Client: My target is the molybdopterin synthase catalytic subunit from Acidobacteriota: MIPSVAVVEGPLDAAALRDAVRDPRAGAVVVFEGCARDHHEGRTVSELAYEAYGPMAEAQLAQLREEALAQFGLWACLINHRVGVVPLMEAAVVVVTAASHRREAFEAAAWIMDRIKERVPIWKRERYPDAVDTWVEGEQRHV

My starting minibinder has 79 residues: SENELTEEEIEEVFEELLEELPPDAKRLSKEEIRKIYKRVVKRYYSEGNAGASKSQQKRNLLGRAIKQIMRVVNGPLDY

This is the structural model for those sequences.
Amino acid sequence: MIPSVAVVEGPLDAAALRDAVRDPRAGAVVVFEGCARDHHEGRTVSELAYEAYGPMAEAQLAQLREEALAQFGLWACLINHRVGVVPLMEAAVVVVTAASHRREAFEAAAWIMDRIKERVPIWKRERYPDAVDTWVEGEQRHV
Amino acid sequence: SENELTEEEIEEVFEELLEELPPDAKRLSKEEIRKIYKRVVKRYYSEGNAGASKSQQKRNLLGRAIKQIMRVVNGPLDY
């Protein structure tokens, strides 16, 4: 059983999420993956980690999902966000929308991503290869 | 609106915010955190969100405030 919204520690499975929304009424399905990239603001990124205010982050994603279902007339909407260290090229977030027609599915996915960036208490830390450690869980550094 | 949080209720959420913020947020003073929080409250109600129960309004304000503070501390999400 694939949860409709989740904040999870492990890798996201976009194919499983896509498969979970199969519906004969859906003429369009959009799968959006927000992936860790090797650049941010012109700098190379070697590590990207996400943290979340756990139950609140899931509650906010659930609200966005309910709003999107109503606003865009979707048949299905799944939103899964990963936390912890996300390897480069892996998805930090997957949004799947299913609608009768393509415009609603595309517009909903974009709207959801904008709202996640605006409202959902998930934040990131980045590590660059040319920088001293700026964030280390359980700090091992000695002065 | 008649269902909006009172000033006392908004202050209660601010006190909870101070308790719930991650340690990284200590880079900001309490005054800076309050400034951000006030903008979050103003925007929340400008979007017509007073229709939710007061309990839901408090949770929404808390979550959005944490988000905006951490955006200042750690930068915006970029995906």

Where does it sit?

Consultant: Its fourth helix lies against target Tyr53, Met56 and the stretch from Lys117 to Trp123, while its tail reaches target Tyr50. Every structure and outcome we discuss is computed rather than measured. Mutations are always in the binder, and each variant is built on and compared with the best design so far, the template.

Client: Gly63 grazes target Met56, Arg119 and Pro121, Arg64 rests against Arg119, and Pro76's backbone hydrogen-bonds to target Lys124. Do Gly63Phe, Arg64Asp and Pro76Gln raise, lower or preserve binding?

Consultant: They lower predicted binding sharply, leaving no reliable pose. Phenylalanine may crowd the helix against the target, but no mutation is isolated.

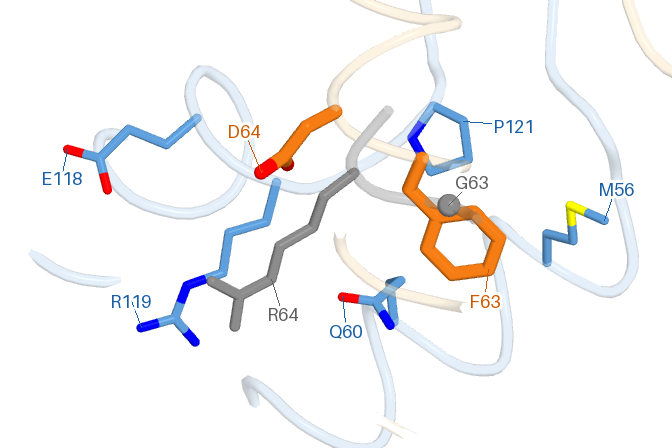
Gly63Phe and Arg64Asp near target Met56, Arg119 and Pro121, with old side chains gray, new ones orange and target residues blue. Throughout, dashed lines are the polar contacts of just the one model drawn; a bond that most other predictions lack is treated as absent in the text.

Client: Lys67 lies along target Lys117 to Pro121, bonding to the backbone of Val120 and Ile122. Leu77 touches target Tyr50, Trp123 and Lys124. Are Lys67Phe and Leu77Ala, with Gly63Phe, likely to strengthen binding?

Consultant: No, they are predicted to weaken it greatly. No dependable complex emerges, so crowding and lost hydrogen bonds are only possible explanations.

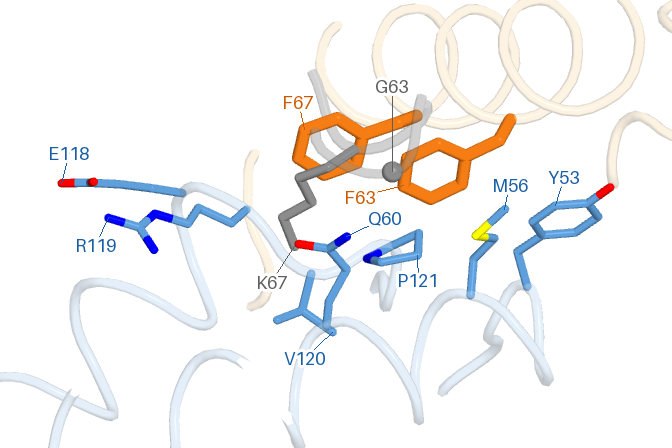
Lys67Phe and Gly63Phe near target Met56, Val120 and Pro121.

Client: Asp24 pairs with target Arg125, Asn60 hydrogen-bonds to target Gln60 and Gln63, and Met70 touches target Trp123. Would Asp24Glu, Asn60Arg and Met70Arg make binding worse or better?

Consultant: Far worse in the prediction, with placement uncertain. Disturbing all those contacts together may be too much.

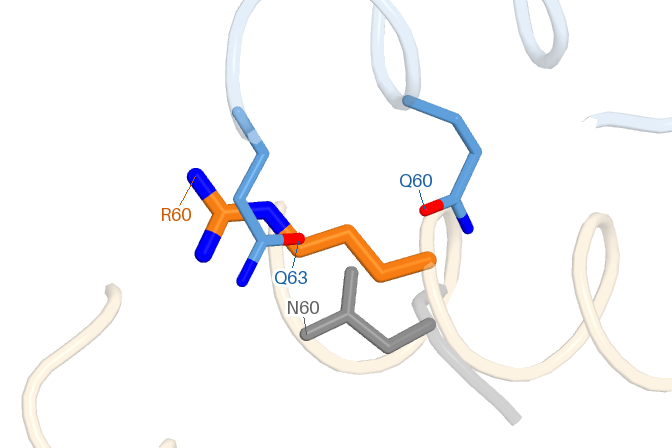
Asn60Arg beside target Gln60 and Gln63.

Client: Tyr79 nestles among target Gly34, Tyr50, Val93 and Met113, hydrogen-bonding to His81. I'm thinking about Tyr79Met with Gly63Leu and Lys67Tyr. Worth it?

Consultant: Probably not; predicted binding falls steeply, without a convincing pose. Bulk at binder positions 63 and 67 is again a suspect, as is losing the tail's ring.

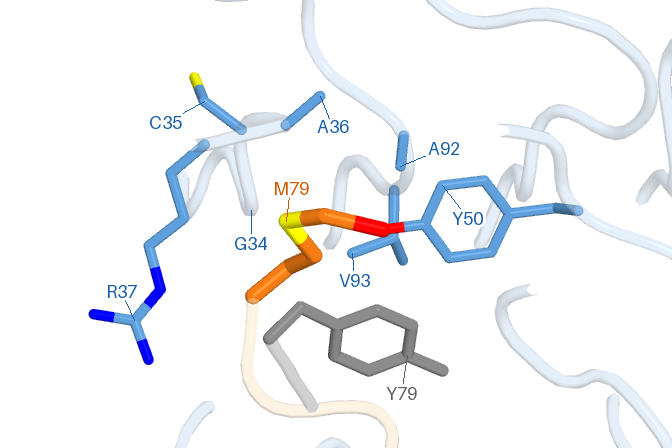
Tyr79Met near target Gly34, Tyr50 and Val93.

Client: Gln56 only brushes target Gln63. Does Gln56Val make the association less stable?

Consultant: No, predicted stability is about the same, so the template stays. Valine makes no lasting contact, suggesting the glutamine contributes little.

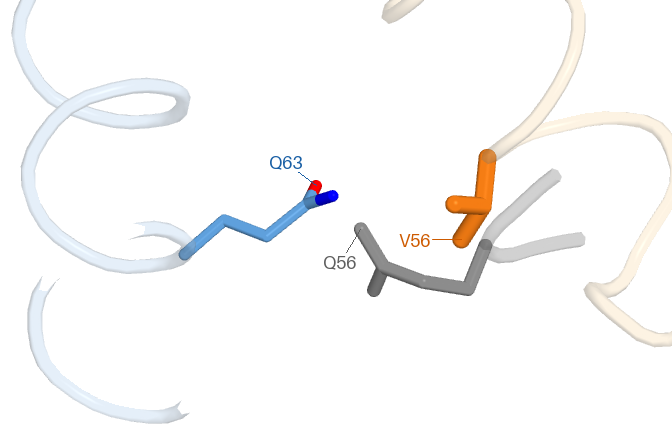
Gln56Val beside target Gln63.

Client: Arg71 has no consistent partner. What does Arg71Asn do to binding?

Consultant: It raises predicted binding, and this becomes the template. Asn71 hydrogen-bonds to the backbone of target Lys117, although binder Lys67 loses its Glu118 contact and Val120 hydrogen bond. The short, neutral amide probably fits against that backbone better than a long cation.

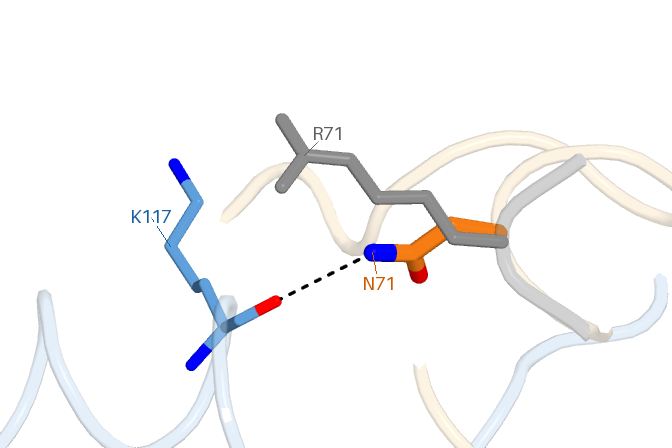
Arg71Asn beside target Lys117.

Client: Are Gly63Tyr, Asn71Arg and Tyr79Phe likely to strengthen binding? The current residues meet target Pro121, Lys117 and His81, respectively.

Consultant: No, a large loss is predicted, with no trustworthy pose. Reverting Asn71 presumably costs something, and a large residue at binder position 63 again accompanies failure.

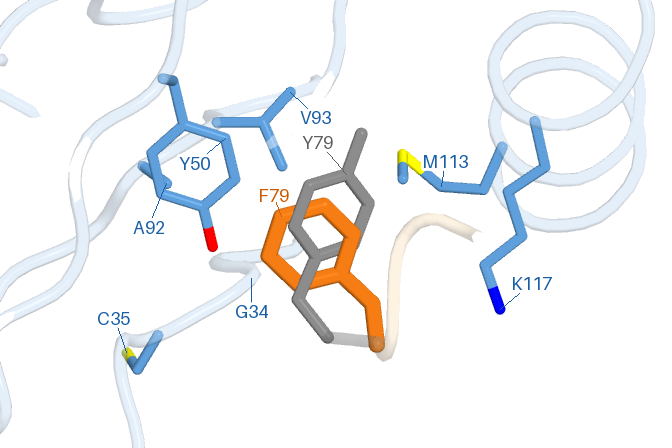
Tyr79Phe near target Tyr50, Val93 and Met113.

Client: Hypothetically, would Tyr79Glu alone, replacing the ring beside target Val93 and Met113, be worse or better?

Consultant: Worse, by prediction. Glu79 hydrogen-bonds to target Tyr50 and forms a salt bridge with Lys124, but loses Val93, Met113 and His81. The new polar contacts apparently cannot replace the ring's packing.

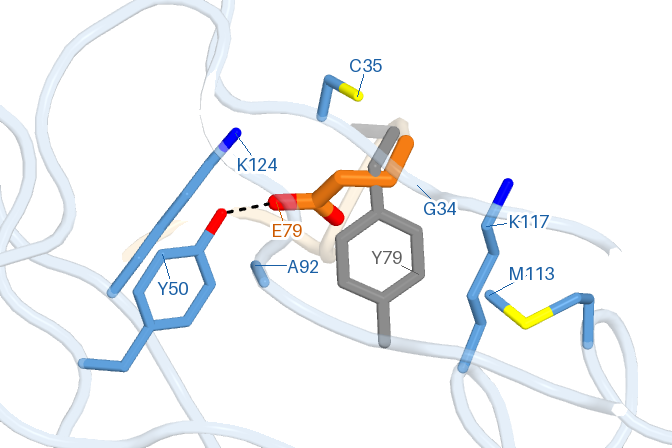
Tyr79Glu near target Tyr50, Met113 and Lys124.

Client: Glu20 hydrogen-bonds to target Tyr53, Gln56 skims target Gln63, and Asp78 pairs with target Arg37. Are Glu20Ala, Gln56Arg and Asp78Asn worth it?

Consultant: Probably, yes. A gain is predicted, and all three enter the template. Ala20 still touches Tyr53, Arg56 lies against Gln63, and Asn78 bonds to Arg37 through its own backbone. With a hydrogen bond and a salt bridge given up, the contacts don't clearly explain the gain.

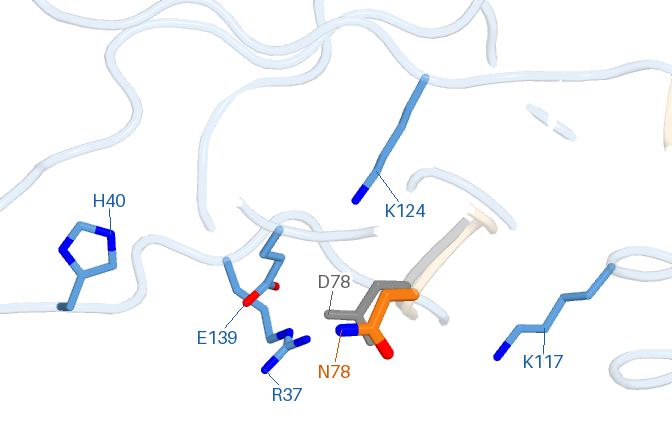
Asp78Asn near target Arg37 and His40.

Client: Ile66 sits against target Tyr53 and Pro121, while Asn74 and Pro76 graze target Lys124. Do Ile66Leu, Asn74His and Pro76Ile destabilize the association?

Consultant: Yes, the modelled association is much less stable, with no settled pose. Altered branching or a looser tail could be responsible.

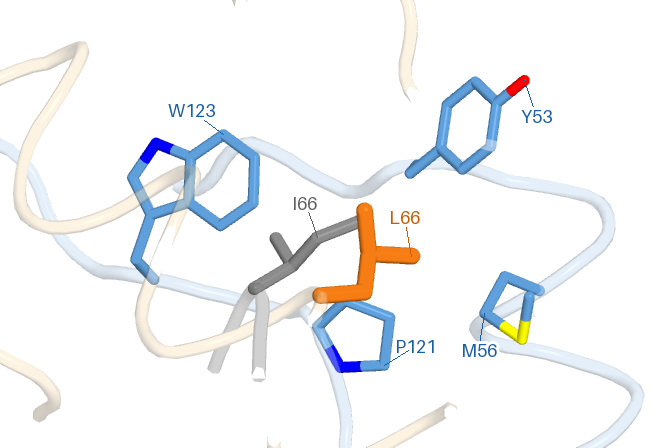
Ile66Leu near target Tyr53, Pro121 and Trp123.

Client: Lys67 still bonds to the backbone of target Ile122. Does Lys67Gln raise, lower or preserve binding?

Consultant: It preserves predicted binding and isn't kept. Gln67 bonds to the backbone of target Lys117 instead and still lies along Arg119 to Pro121, so the charge seems dispensable.

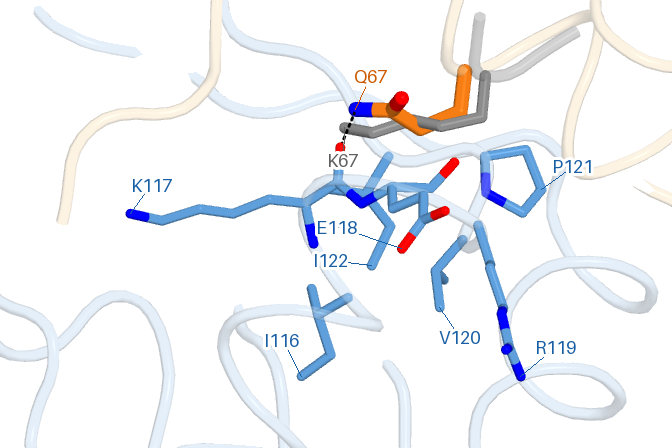
Lys67Gln near target Lys117, Pro121 and Ile122.

Client: Is Tyr79Phe alone, removing the hydroxyl that bonds to target His81, likely to strengthen binding?

Consultant: No, it is predicted to be neutral, and tyrosine stays. Phe79 keeps target Gly34, Tyr50, Val93 and Met113 and adds Ala92. The ring appears to matter more than the hydroxyl.

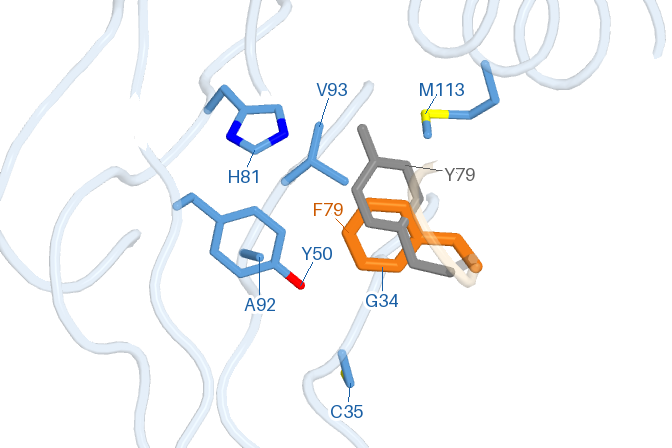
Tyr79Phe near target Tyr50, His81 and Ala92.

Client: Would Ile66Tyr, at the contact with target Tyr53 and Pro121, be worse or better?

Consultant: Far worse, as modelled. Tyr66 keeps both partners and reaches target Trp123, which binder Pro22 loses. The ring may displace neighbouring packing, though the contacts hardly explain so large a drop.

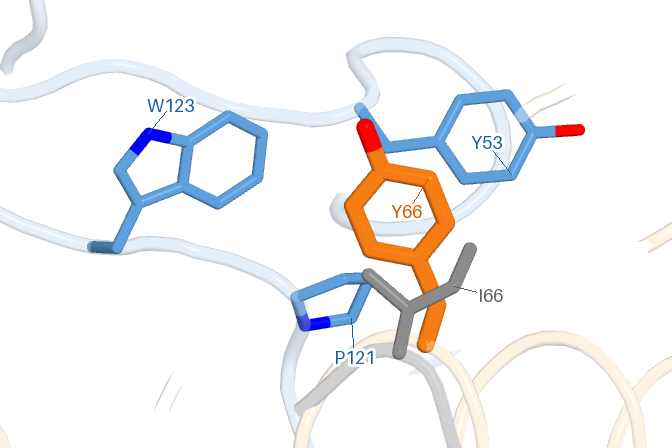
Ile66Tyr near target Tyr53, Pro121 and Trp123.

Client: I'm thinking about Gly63Ala, where glycine scarcely reaches target Met56, Arg119 and Pro121. Worth it?

Consultant: Probably, yes. Predicted binding improves, and this becomes the template. Ala63 fits against target Met56, Gln60 and Pro121. Binder Ile66 takes over from Arg59 in touching Met56, and binder Arg56 hydrogen-bonds to target Gln63. A methyl probably steadies the helix and fills a gap too small for leucine or a ring, though those appear only alongside other mutations.

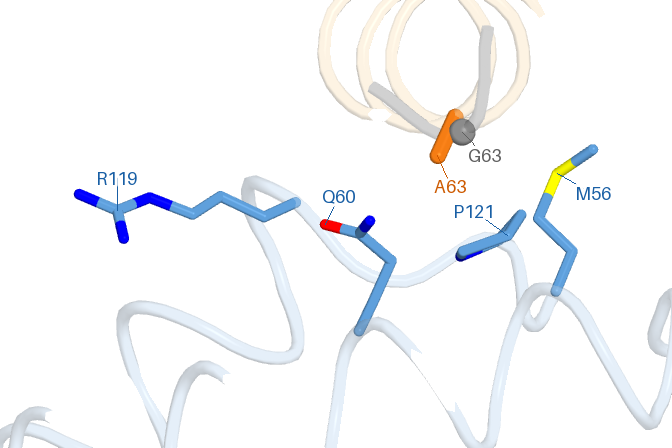
Gly63Ala near target Met56, Gln60 and Pro121.

Client: Arg43 pairs with target Glu118 near Arg115, Arg64 adjoins the like-charged target Arg119, and Leu77 touches target Tyr50, Trp123 and Lys124. Do Arg43Leu, Arg64Gln and Leu77Glu make the association less stable?

Consultant: Yes, predicted stability falls. Gln64 keeps Arg119, but Leu43 loses contact and Glu77 leaves Trp123 and Lys124. The lost salt bridge and packing may outweigh any relief from repulsion.

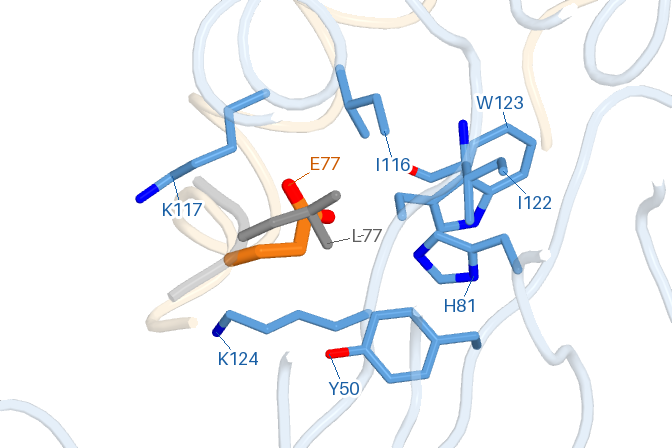
Leu77Glu near target Tyr50, Trp123 and Lys124.

Client: Ala20's backbone bonds to target Tyr53, Asp24 pairs with target Arg125, and Gly75 brushes target Lys124. What do Ala20Val, Asp24Trp and Gly75Asp do to binding?

Consultant: They lower it in the prediction. Val20 keeps its bond, but Trp24 gives up the salt bridge and replaces binder Pro22 on target Trp123. Asp75 touches target His40, near the acidic Glu41 and Glu126. Either change in charge could hurt.

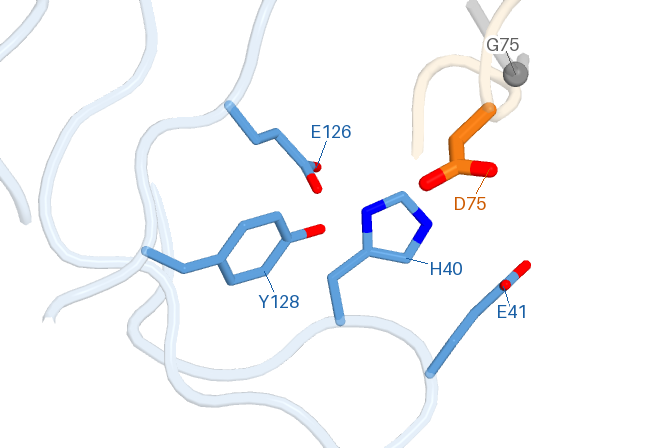
Gly75Asp near target His40, Glu41 and Glu126.

Client: Arg59 skims target Gln60, Arg64 rests on target Arg119, and Asn78 now touches target His40. Are Arg59Thr, Arg64Trp and Asn78Tyr likely to strengthen binding?

Consultant: No, little change is expected, so the template stands. Trp64 adds a hydrogen bond to target Gln60, and Tyr78 one to target Glu126. These positions seem tolerant, though opposing effects could cancel.

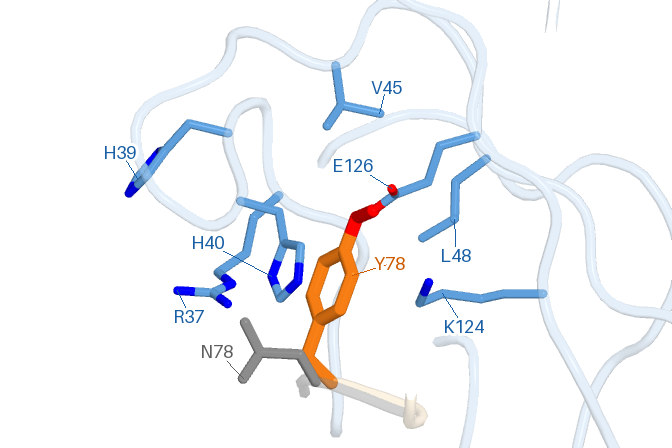
Asn78Tyr near target His40, Lys124 and Glu126.

Client: Pro76 grazes target Lys124, Leu77 spans target Tyr50 and Trp123, and Asn78 meets target His40. Would Pro76Tyr, Leu77Tyr and Asn78Thr be worse or better?

Consultant: Worse, by prediction. Tyr76 finds no steady partner, Thr78's backbone bonds to target Lys124, and Tyr77 lies against Lys124 and Glu126. Losing leucine's contact with the two aromatic rings is a plausible cause.

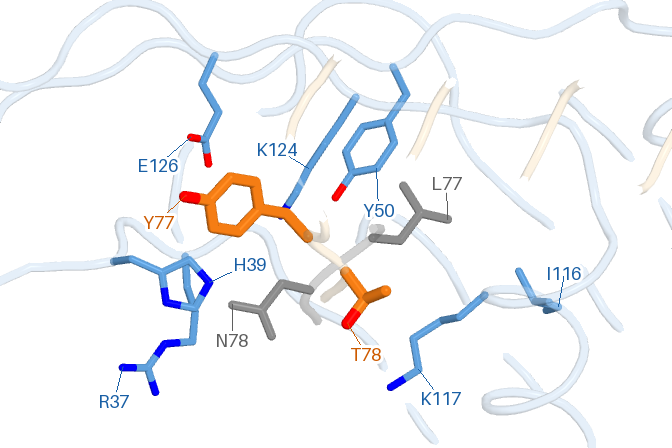
Leu77Tyr and Asn78Thr near target Tyr50, Lys124 and Glu126.

Client: Which design is best overall?

Consultant: The one with Glu20Ala, Gln56Arg, Gly63Ala, Arg71Asn and Asp78Asn. It has a confidently modelled interface and is predicted to bind far better than the start: SENELTEEEIEEVFEELLEALPPDAKRLSKEEIRKIYKRVVKRYYSEGNAGASKSRQKRNLLARAIKQIMNVVNGPLNY

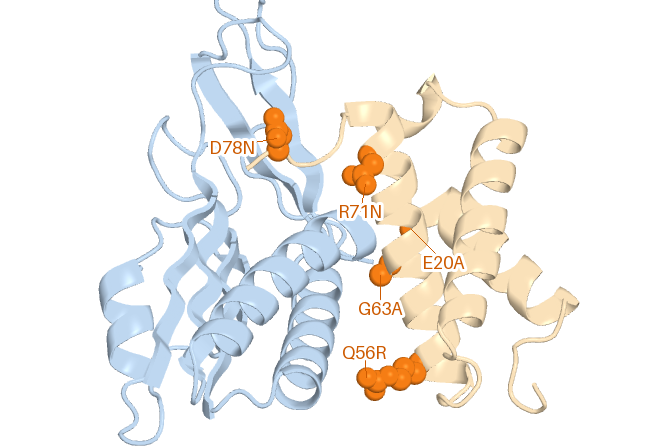
The final complex, with the target pale blue, the binder pale orange and mutated side chains as orange spheres.

Client: What does this target want from a binder?

Consultant: The predictions favor a close-fitting helix: alanine at binder position 63 and isoleucine at 66 against target Met56 and Pro121, with lysine or glutamine at 67 and asparagine at 71 bonding to the target's backbone. In the tail, they favor leucine at 77 against target Tyr50 and Trp123, and tyrosine or phenylalanine at 79 against target Val93 and Met113. The best design also keeps binder Asn60's hydrogen bonds and the salt bridges of Asp24 and Arg43, though none is tested alone.

They argue against tyrosine at 66 and glutamate at 79. Less certainly, because those mutations come in groups, they discourage bulk at 63, rings at 67, an acid at 75 and replacing Leu77. Fit seems to matter more here than simply adding contacts.